Minibinder design against a bacterial molybdopterin synthase sulfur carrier subunit

The starting design was a 72-residue minibinder that laid two helices and an N-terminal loop against the sulfur carrier subunit. All structures and binding outcomes here were predicted by computation, not measured.

Target sequence: MWVKVKFFASLRELMNRADARVELPEGGSVEDVWLAASDGREKPANVLAAVNMEYVDFSAPVRDGDEVAFFPPVTGG

Starting design: SPDRYGPLSEERIRLIFQSLREAQRRYQDLRRRVIRDGGRDAALREQLRTAAGDLGYSMELVQRLIRRLANQ

Predicted structure:
Amino acid sequence: MWVKVKFFASLRELMNRADARVELPEGGSVEDVWLAASDGREKPANVLAAVNMEYVDFSAPVRDGDEVAFFPPVTGG
Amino acid sequence: SPDRYGPLSEERIRLIFQSLREAQRRYQDLRRRVIRDGGRDAALREQLRTAAGDLGYSMELVQRLIRRLANQ
Repeated sequence: MWVKVKFFASLRELMNRADARVELPEGGSVEDVWLAASDGREKPANVLAAVNMEYVDFSAPVRDGDEVAFFPPVTGG
Repeated sequence: SPDRYGPLSEERIRLIFQSLREAQRRYQDLRRRVIRDGGRDAALREQLRTAAGDLGYSMELVQRLIRRLANQ
């Protein structure tokens, strides 16, 4: 399956790109998308994810043609 | 769909609103800097455009979250 990935704010700098397009085996999760798009980089704590403009956990399933967005961890308030 | 979204915890909802607040702060800071510069710095204008886009995306995500909460 093919998934479009967007990185926001400081994640753009960390990933050295704003967007990616990744191919995954069917049945993957948001976590699998992160690993594919980040070249296996360990996920920072409290990174937020969305699939098709809906906030999700990293265990959420991803389907062909989905858009996955990642947001950097927020500093304490 | 319950299989995709899972339950939203109070902690998770708070993190989502904090993320919006931070996008708003970045936008406001860049807006003030562009105004101070009189709009002369092209790199600063591009940073503001990007921050405005990020804020808009985050606002859309929050609108969808509110709709999801209202449907509980």

On the binder's second helix, Y57 and L61 covered a largely hydrophobic target patch of F8, A50, M53, Y55, A69 and F71. Salt bridges joined binder D54 to target R12, and binder R12 to target D57. The first helix also reached target V74, while the loop lay over target V56 and P61. Mutations below always refer to the binder.

1. R4V+Y5H seemed to do nothing for predicted binding. In the loop, valine gave up arginine's salt bridge to target D66 but also removed a positive charge near target R63, effects that may have cancelled. Histidine kept tyrosine's contact with target V56 and lost E54. The starting design remained the current lead.

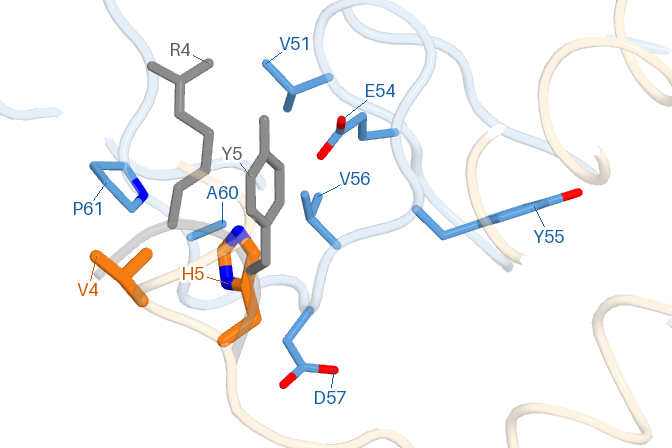
R4V+Y5H near target E54, V56 and P61, with old side chains gray, new ones orange and target residues blue. Dashes in these pictures mark polar contacts in a single prediction; the text follows the consensus of the predictions, so the two can differ.

2. The E22P+R26M+D54E+L61A candidate's predicted affinity decreased sharply, and it could not be placed reliably. Alanine removed most of a second-helix side chain that had touched target A50, M53, Y55 and F71, while proline may have distorted the first helix. No single mutation could be blamed.

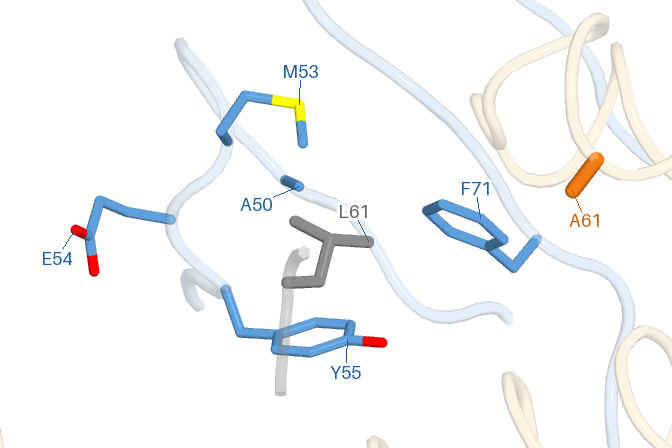
L61A, overlaid on the earlier pose, with target A50, M53, Y55 and F71.

3. With E22L+T50Y+Y57M+L61A in place, the binder was predicted to fall far short of the current lead, and its position was uncertain. Binder Y57 had lain against target F8, M53, A69 and F71 and hydrogen-bonded to E67. Losing that ring together with the leucine probably stripped the hydrophobic centre of the interface.

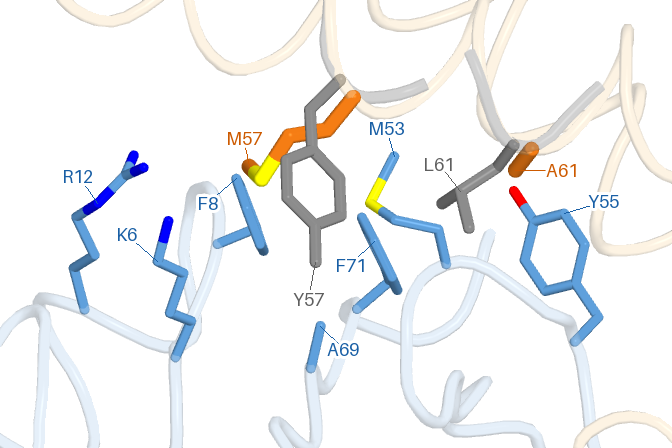
Y57M+L61A, overlaid on the earlier pose, with target F8, M53, Y55 and F71.

4. L15V+D54S seemed to hurt predicted binding badly, leaving no dependable binding mode. Serine could not replace aspartate's salt bridge to target R12. Binder L15 had only grazed target N46, L48 and V74, but valine suits a helix less well and may have contributed.

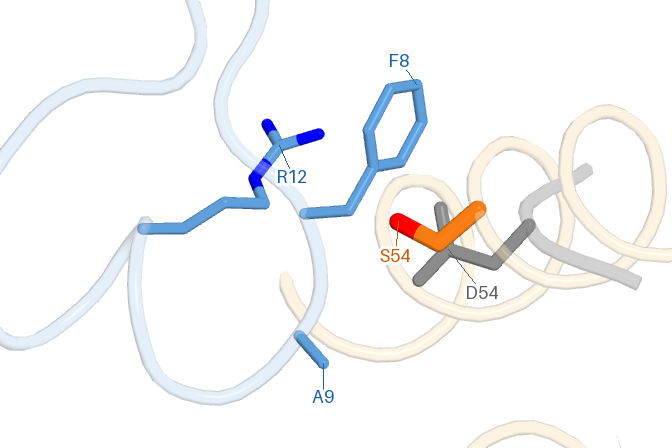
D54S beside target F8, A9 and R12.

5. Computed affinity dropped steeply for R4M+L61P+R68S, and the complex was poorly defined. Proline probably disrupted the second helix where it met target M53 and Y55. The two replaced arginines had also supplied a salt bridge to target D66 and a hydrogen bond to the target's Y55 backbone.

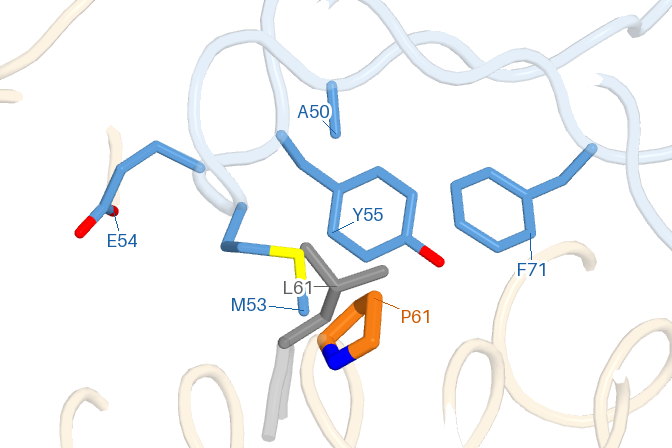
L61P facing target A50, M53, Y55 and F71.

6. Carrying I16D+Q18I+V62K, the binder was expected to underperform the current lead. Positions 16 and 18 still met target Y55 and V74, but aspartate put a charge against an aromatic ring, a plausible cost. Lysine lost valine's faint contact with that ring, and binder R68 lost its hydrogen bond.

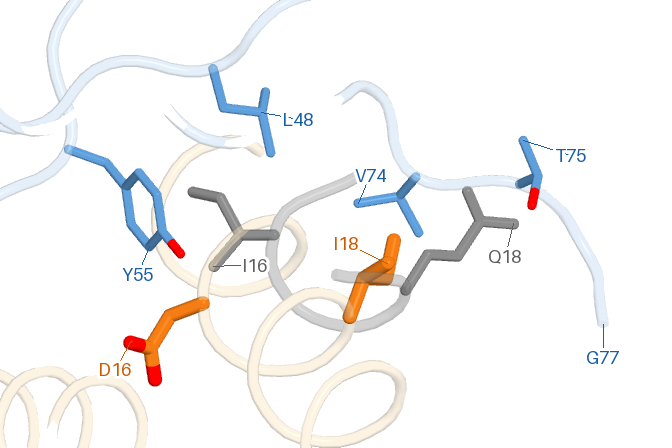
I16D+Q18I near target L48, Y55 and V74.

7. Y5S+R12F+Y57H did heavy damage to predicted binding, and no convincing placement emerged. Phenylalanine could not reproduce arginine's bonds to target D57 and the V56 backbone. Both tyrosines also gave way to smaller polar residues, probably weakening packing at target V56 and F8.

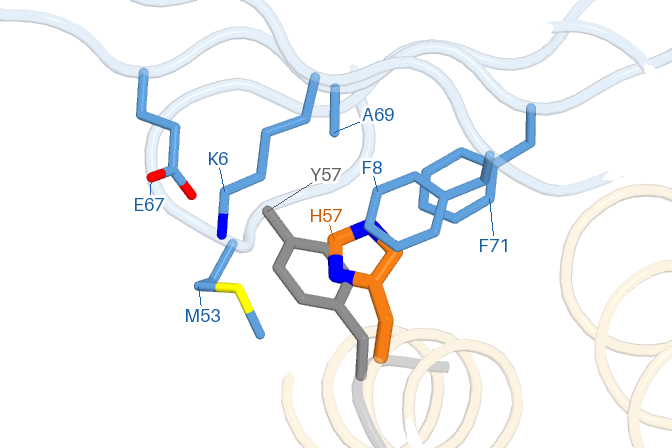
Y57H, overlaid on the earlier pose, with target F8, M53, E67 and F71.

8. The R12S+L61K candidate's modelled affinity decreased, and its pose was unreliable. Serine removed the salt bridge to target D57, while lysine brought a charge to the hydrophobic surface around target M53 and F71. Either could have accounted for the loss.

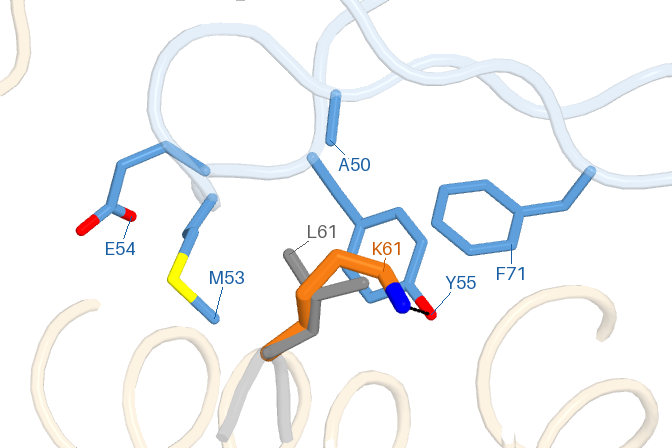
L61K opposite target A50, M53, Y55 and F71.

9. With Q18H+E22L+R26Y+R68N, the binder trailed the current lead by a wide predicted margin and found no clear position. Leucine could not make glutamate's side-chain hydrogen bond to target T75, and asparagine was probably too short to reach the target's Y55 backbone as arginine had. The cause remained unresolved.

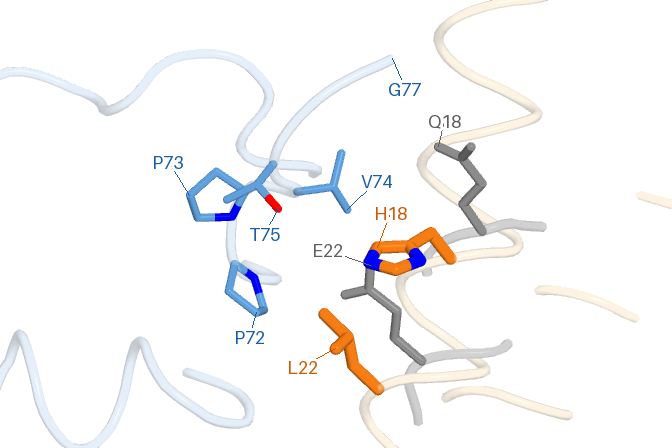
Q18H+E22L beside target P73, V74 and T75.

10. R4W+I16V+Q18L+L61V made little difference to predicted binding and was not kept. Tryptophan retained the contact with target P61 without the salt bridge, and positions 16 and 18 kept their partners. Valine at 61 packed only against target M53, while binder R12 left target L48 and gained a hydrogen bond to Y55, perhaps compensating.

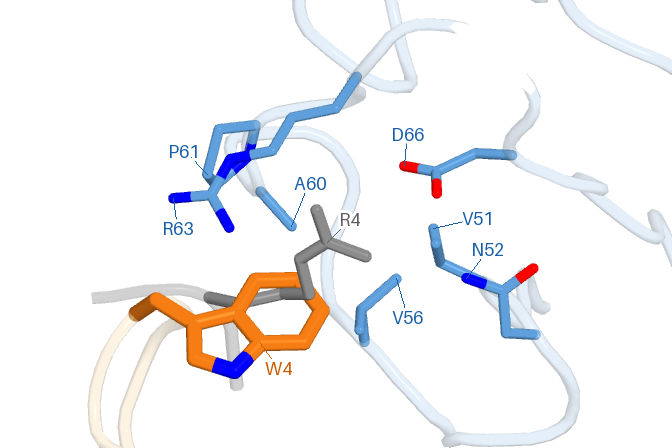
R4W near target P61, R63 and D66.

11. Predicted affinity fell for R4F+I16H+R68M. Phenylalanine only brushed target V56 and P61, histidine stayed against target Y55, and methionine traded the hydrogen bond to that residue's backbone for contact with target E54. New hydrogen bonds from binder S19 and D54 apparently did not offset the losses.

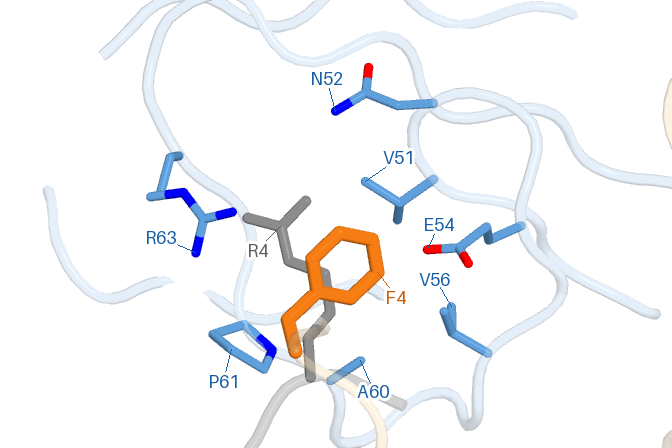
R4F near target V56, P61 and R63.

12. With D3S+Y5F+E60R in place, the binder was predicted to outbind the current lead by a large margin, and it became the new lead. Serine hydrogen-bonded to target E54, which aspartate might have repelled. Phenylalanine kept tyrosine's contacts and added target V51, A60 and P61, suggesting a snugger hydrophobic fit. Arginine met target M53 as glutamate had. All three mutations shifted the binder away from negative charge or polarity that this acidic, partly hydrophobic face may have disfavored.

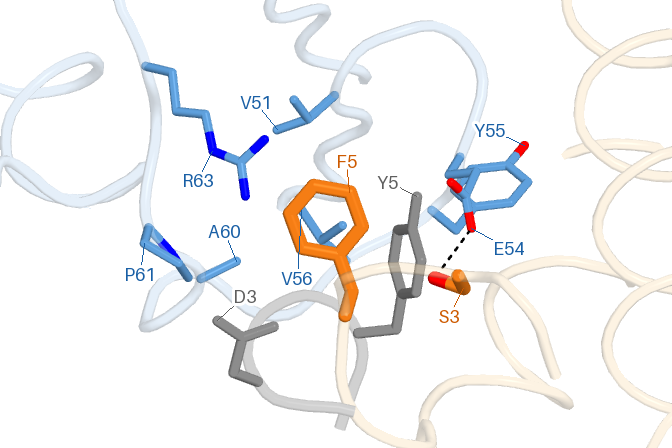
D3S+Y5F with target V51, E54, V56, A60 and P61.

13. P7G+I16G seemed to hurt predicted binding. Glycine at 16 all but lost isoleucine's packing on target L48 and Y55, and the loop no longer grazed target D57 at position 7. Two glycines may also have made the backbone too flexible.

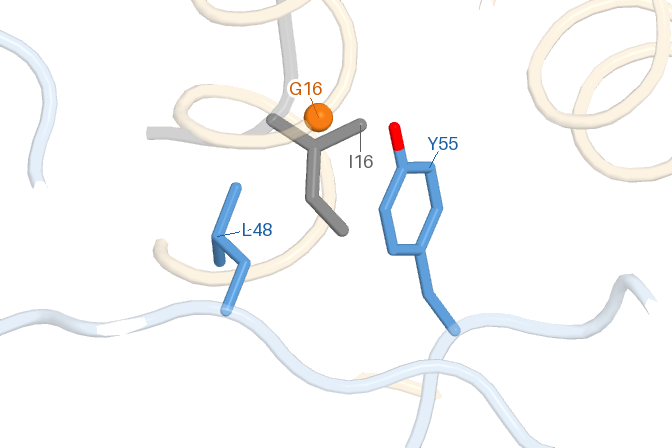
I16G beside target L48 and Y55.

14. The F5Y+L15T candidate's computed affinity decreased. Restoring tyrosine narrowed the contacts at position 5 to target V56 and A60, and binder S3 and R4 lost hydrogen bonds, as though the hydroxyl had displaced the loop. Threonine touched target L48 instead of N46 and may have shared the blame.

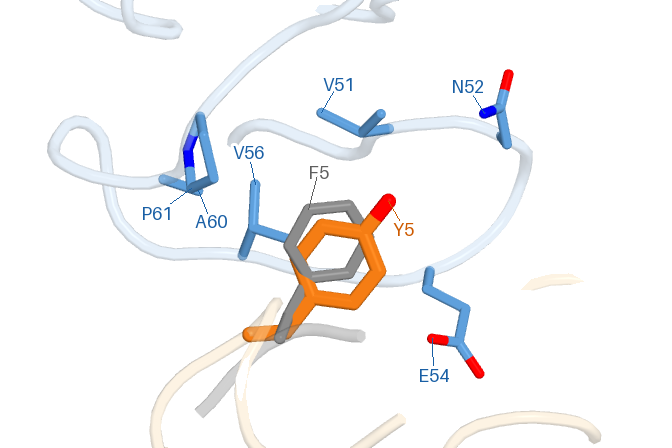
F5Y among target V51, E54, V56, A60 and P61.

15. With S19N+S58I, the binder was expected to outbind the current lead, and both mutations were carried forward. Each serine had made only glancing contact. Asparagine now packed against target L48 and isoleucine against target F71, probably filling spare room. The gain came despite binder E22 losing its hydrogen bonds to target T75.

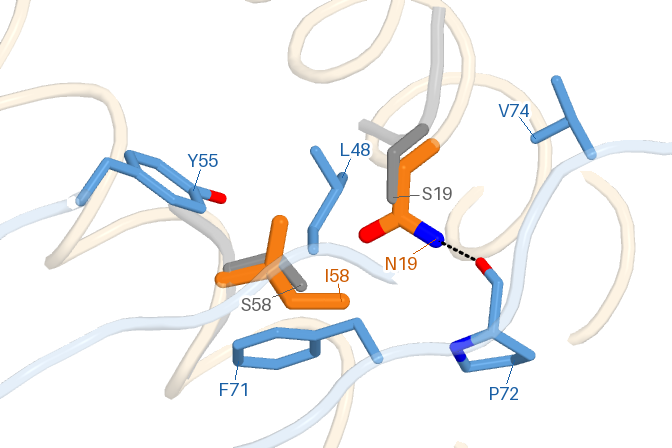
S19N+S58I with target L48, Y55 and F71.

16. Q18R+T50S left predicted binding about level, so the current lead stood. Arginine lost glutamine's contact with target V74, while serine formed a hydrogen bond to target R12, which threonine had scarcely reached. These changes at opposite edges may have balanced.

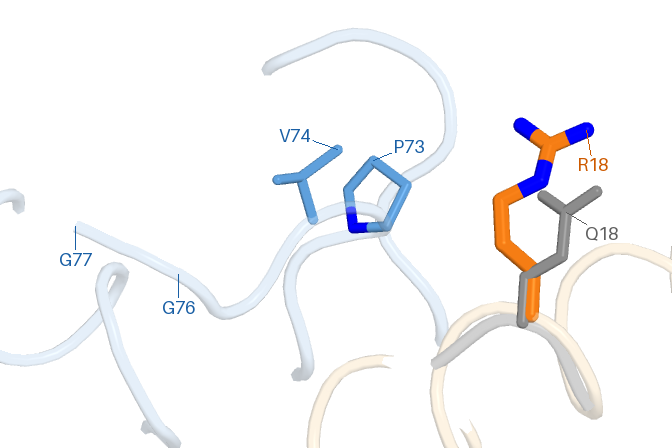
Q18R near target P73, V74 and G76.

17. Modelled affinity decreased greatly for L15A+Q18A+L61I. Alanine at 15 lost target N46, while alanine at 18 still met target V74. Isoleucine kept target M53, Y55 and F71 but lost A50 and E54, and several binder contacts elsewhere disappeared. Since valine had been tolerated at 61 in candidate 10, branching there was not a sufficient explanation.

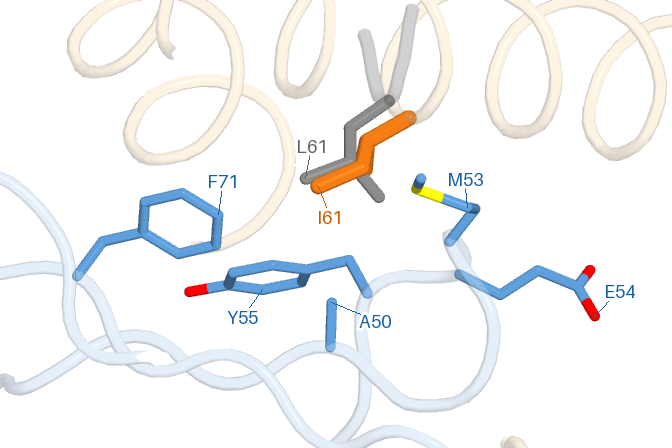
L61I against target A50, M53, Y55 and F71.

18. With G6P+L8P+E22A+D29S in place, the binder was predicted to surpass the current lead and replaced it. Alanine packed on target V74, which glutamate had by then only skimmed. Positions 6 and 29 stayed clear of the target, and proline at 8 gave up contacts with target Y55 and V56. Contacts explained little here, though the prolines may have stiffened the loop.

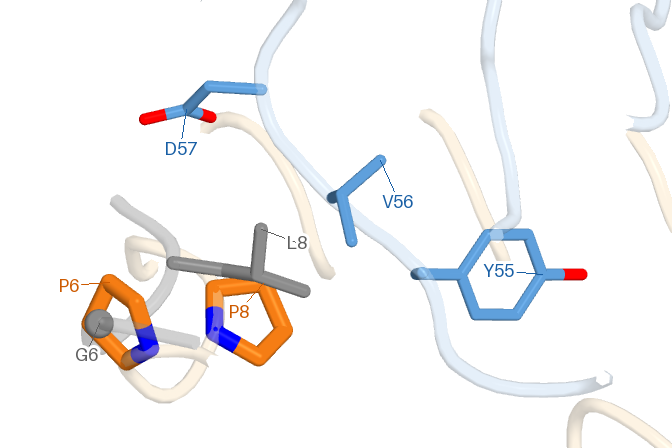
G6P+L8P near target Y55, V56 and D57.

Candidate 18 was the best overall, combining its mutations with D3S+Y5F+E60R and S19N+S58I. Its interface was modelled with confidence, and its predicted binding far exceeded that of the starting design.

Final design: SPSRFPPPSEERIRLIFQNLRAAQRRYQSLRRRVIRDGGRDAALREQLRTAAGDLGYIMRLVQRLIRRLANQ

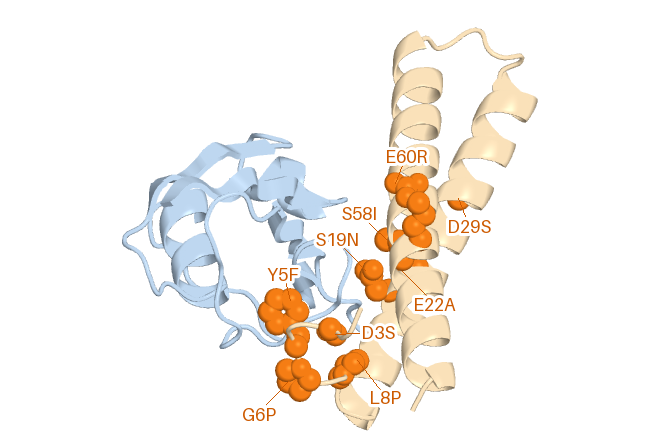
The final complex, with the target pale blue, the binder pale orange and side chains that differ from the start as orange spheres.

The predictions favored a hydrophobic centre flanked by salt bridges, although mutations always came in groups, so single-position preferences remained inferences. On the binder's second helix, that meant tyrosine at 57, isoleucine at 58 and leucine at 61, covering the patch around target F8, M53, Y55 and F71. Binder D54 paired with target R12, and binder R12 with target D57. Every candidate that changed binder R12, D54 or Y57 did worse, as did those changing L15 or R68.

The binder's loop was best served by serine at 3 bonding to target E54 and phenylalanine at 5 against target V51 and V56, with prolines at 6 and 8 possibly steadying it. The first helix favored an aliphatic residue at 16 and asparagine at 19 near target L48, with alanine at 22 against target V74. Binder positions 4 and 18 tolerated some variety. The predictions argued against alanine, proline or lysine at binder position 61, aspartate, histidine or glycine at 16, and giving up either flanking salt bridge.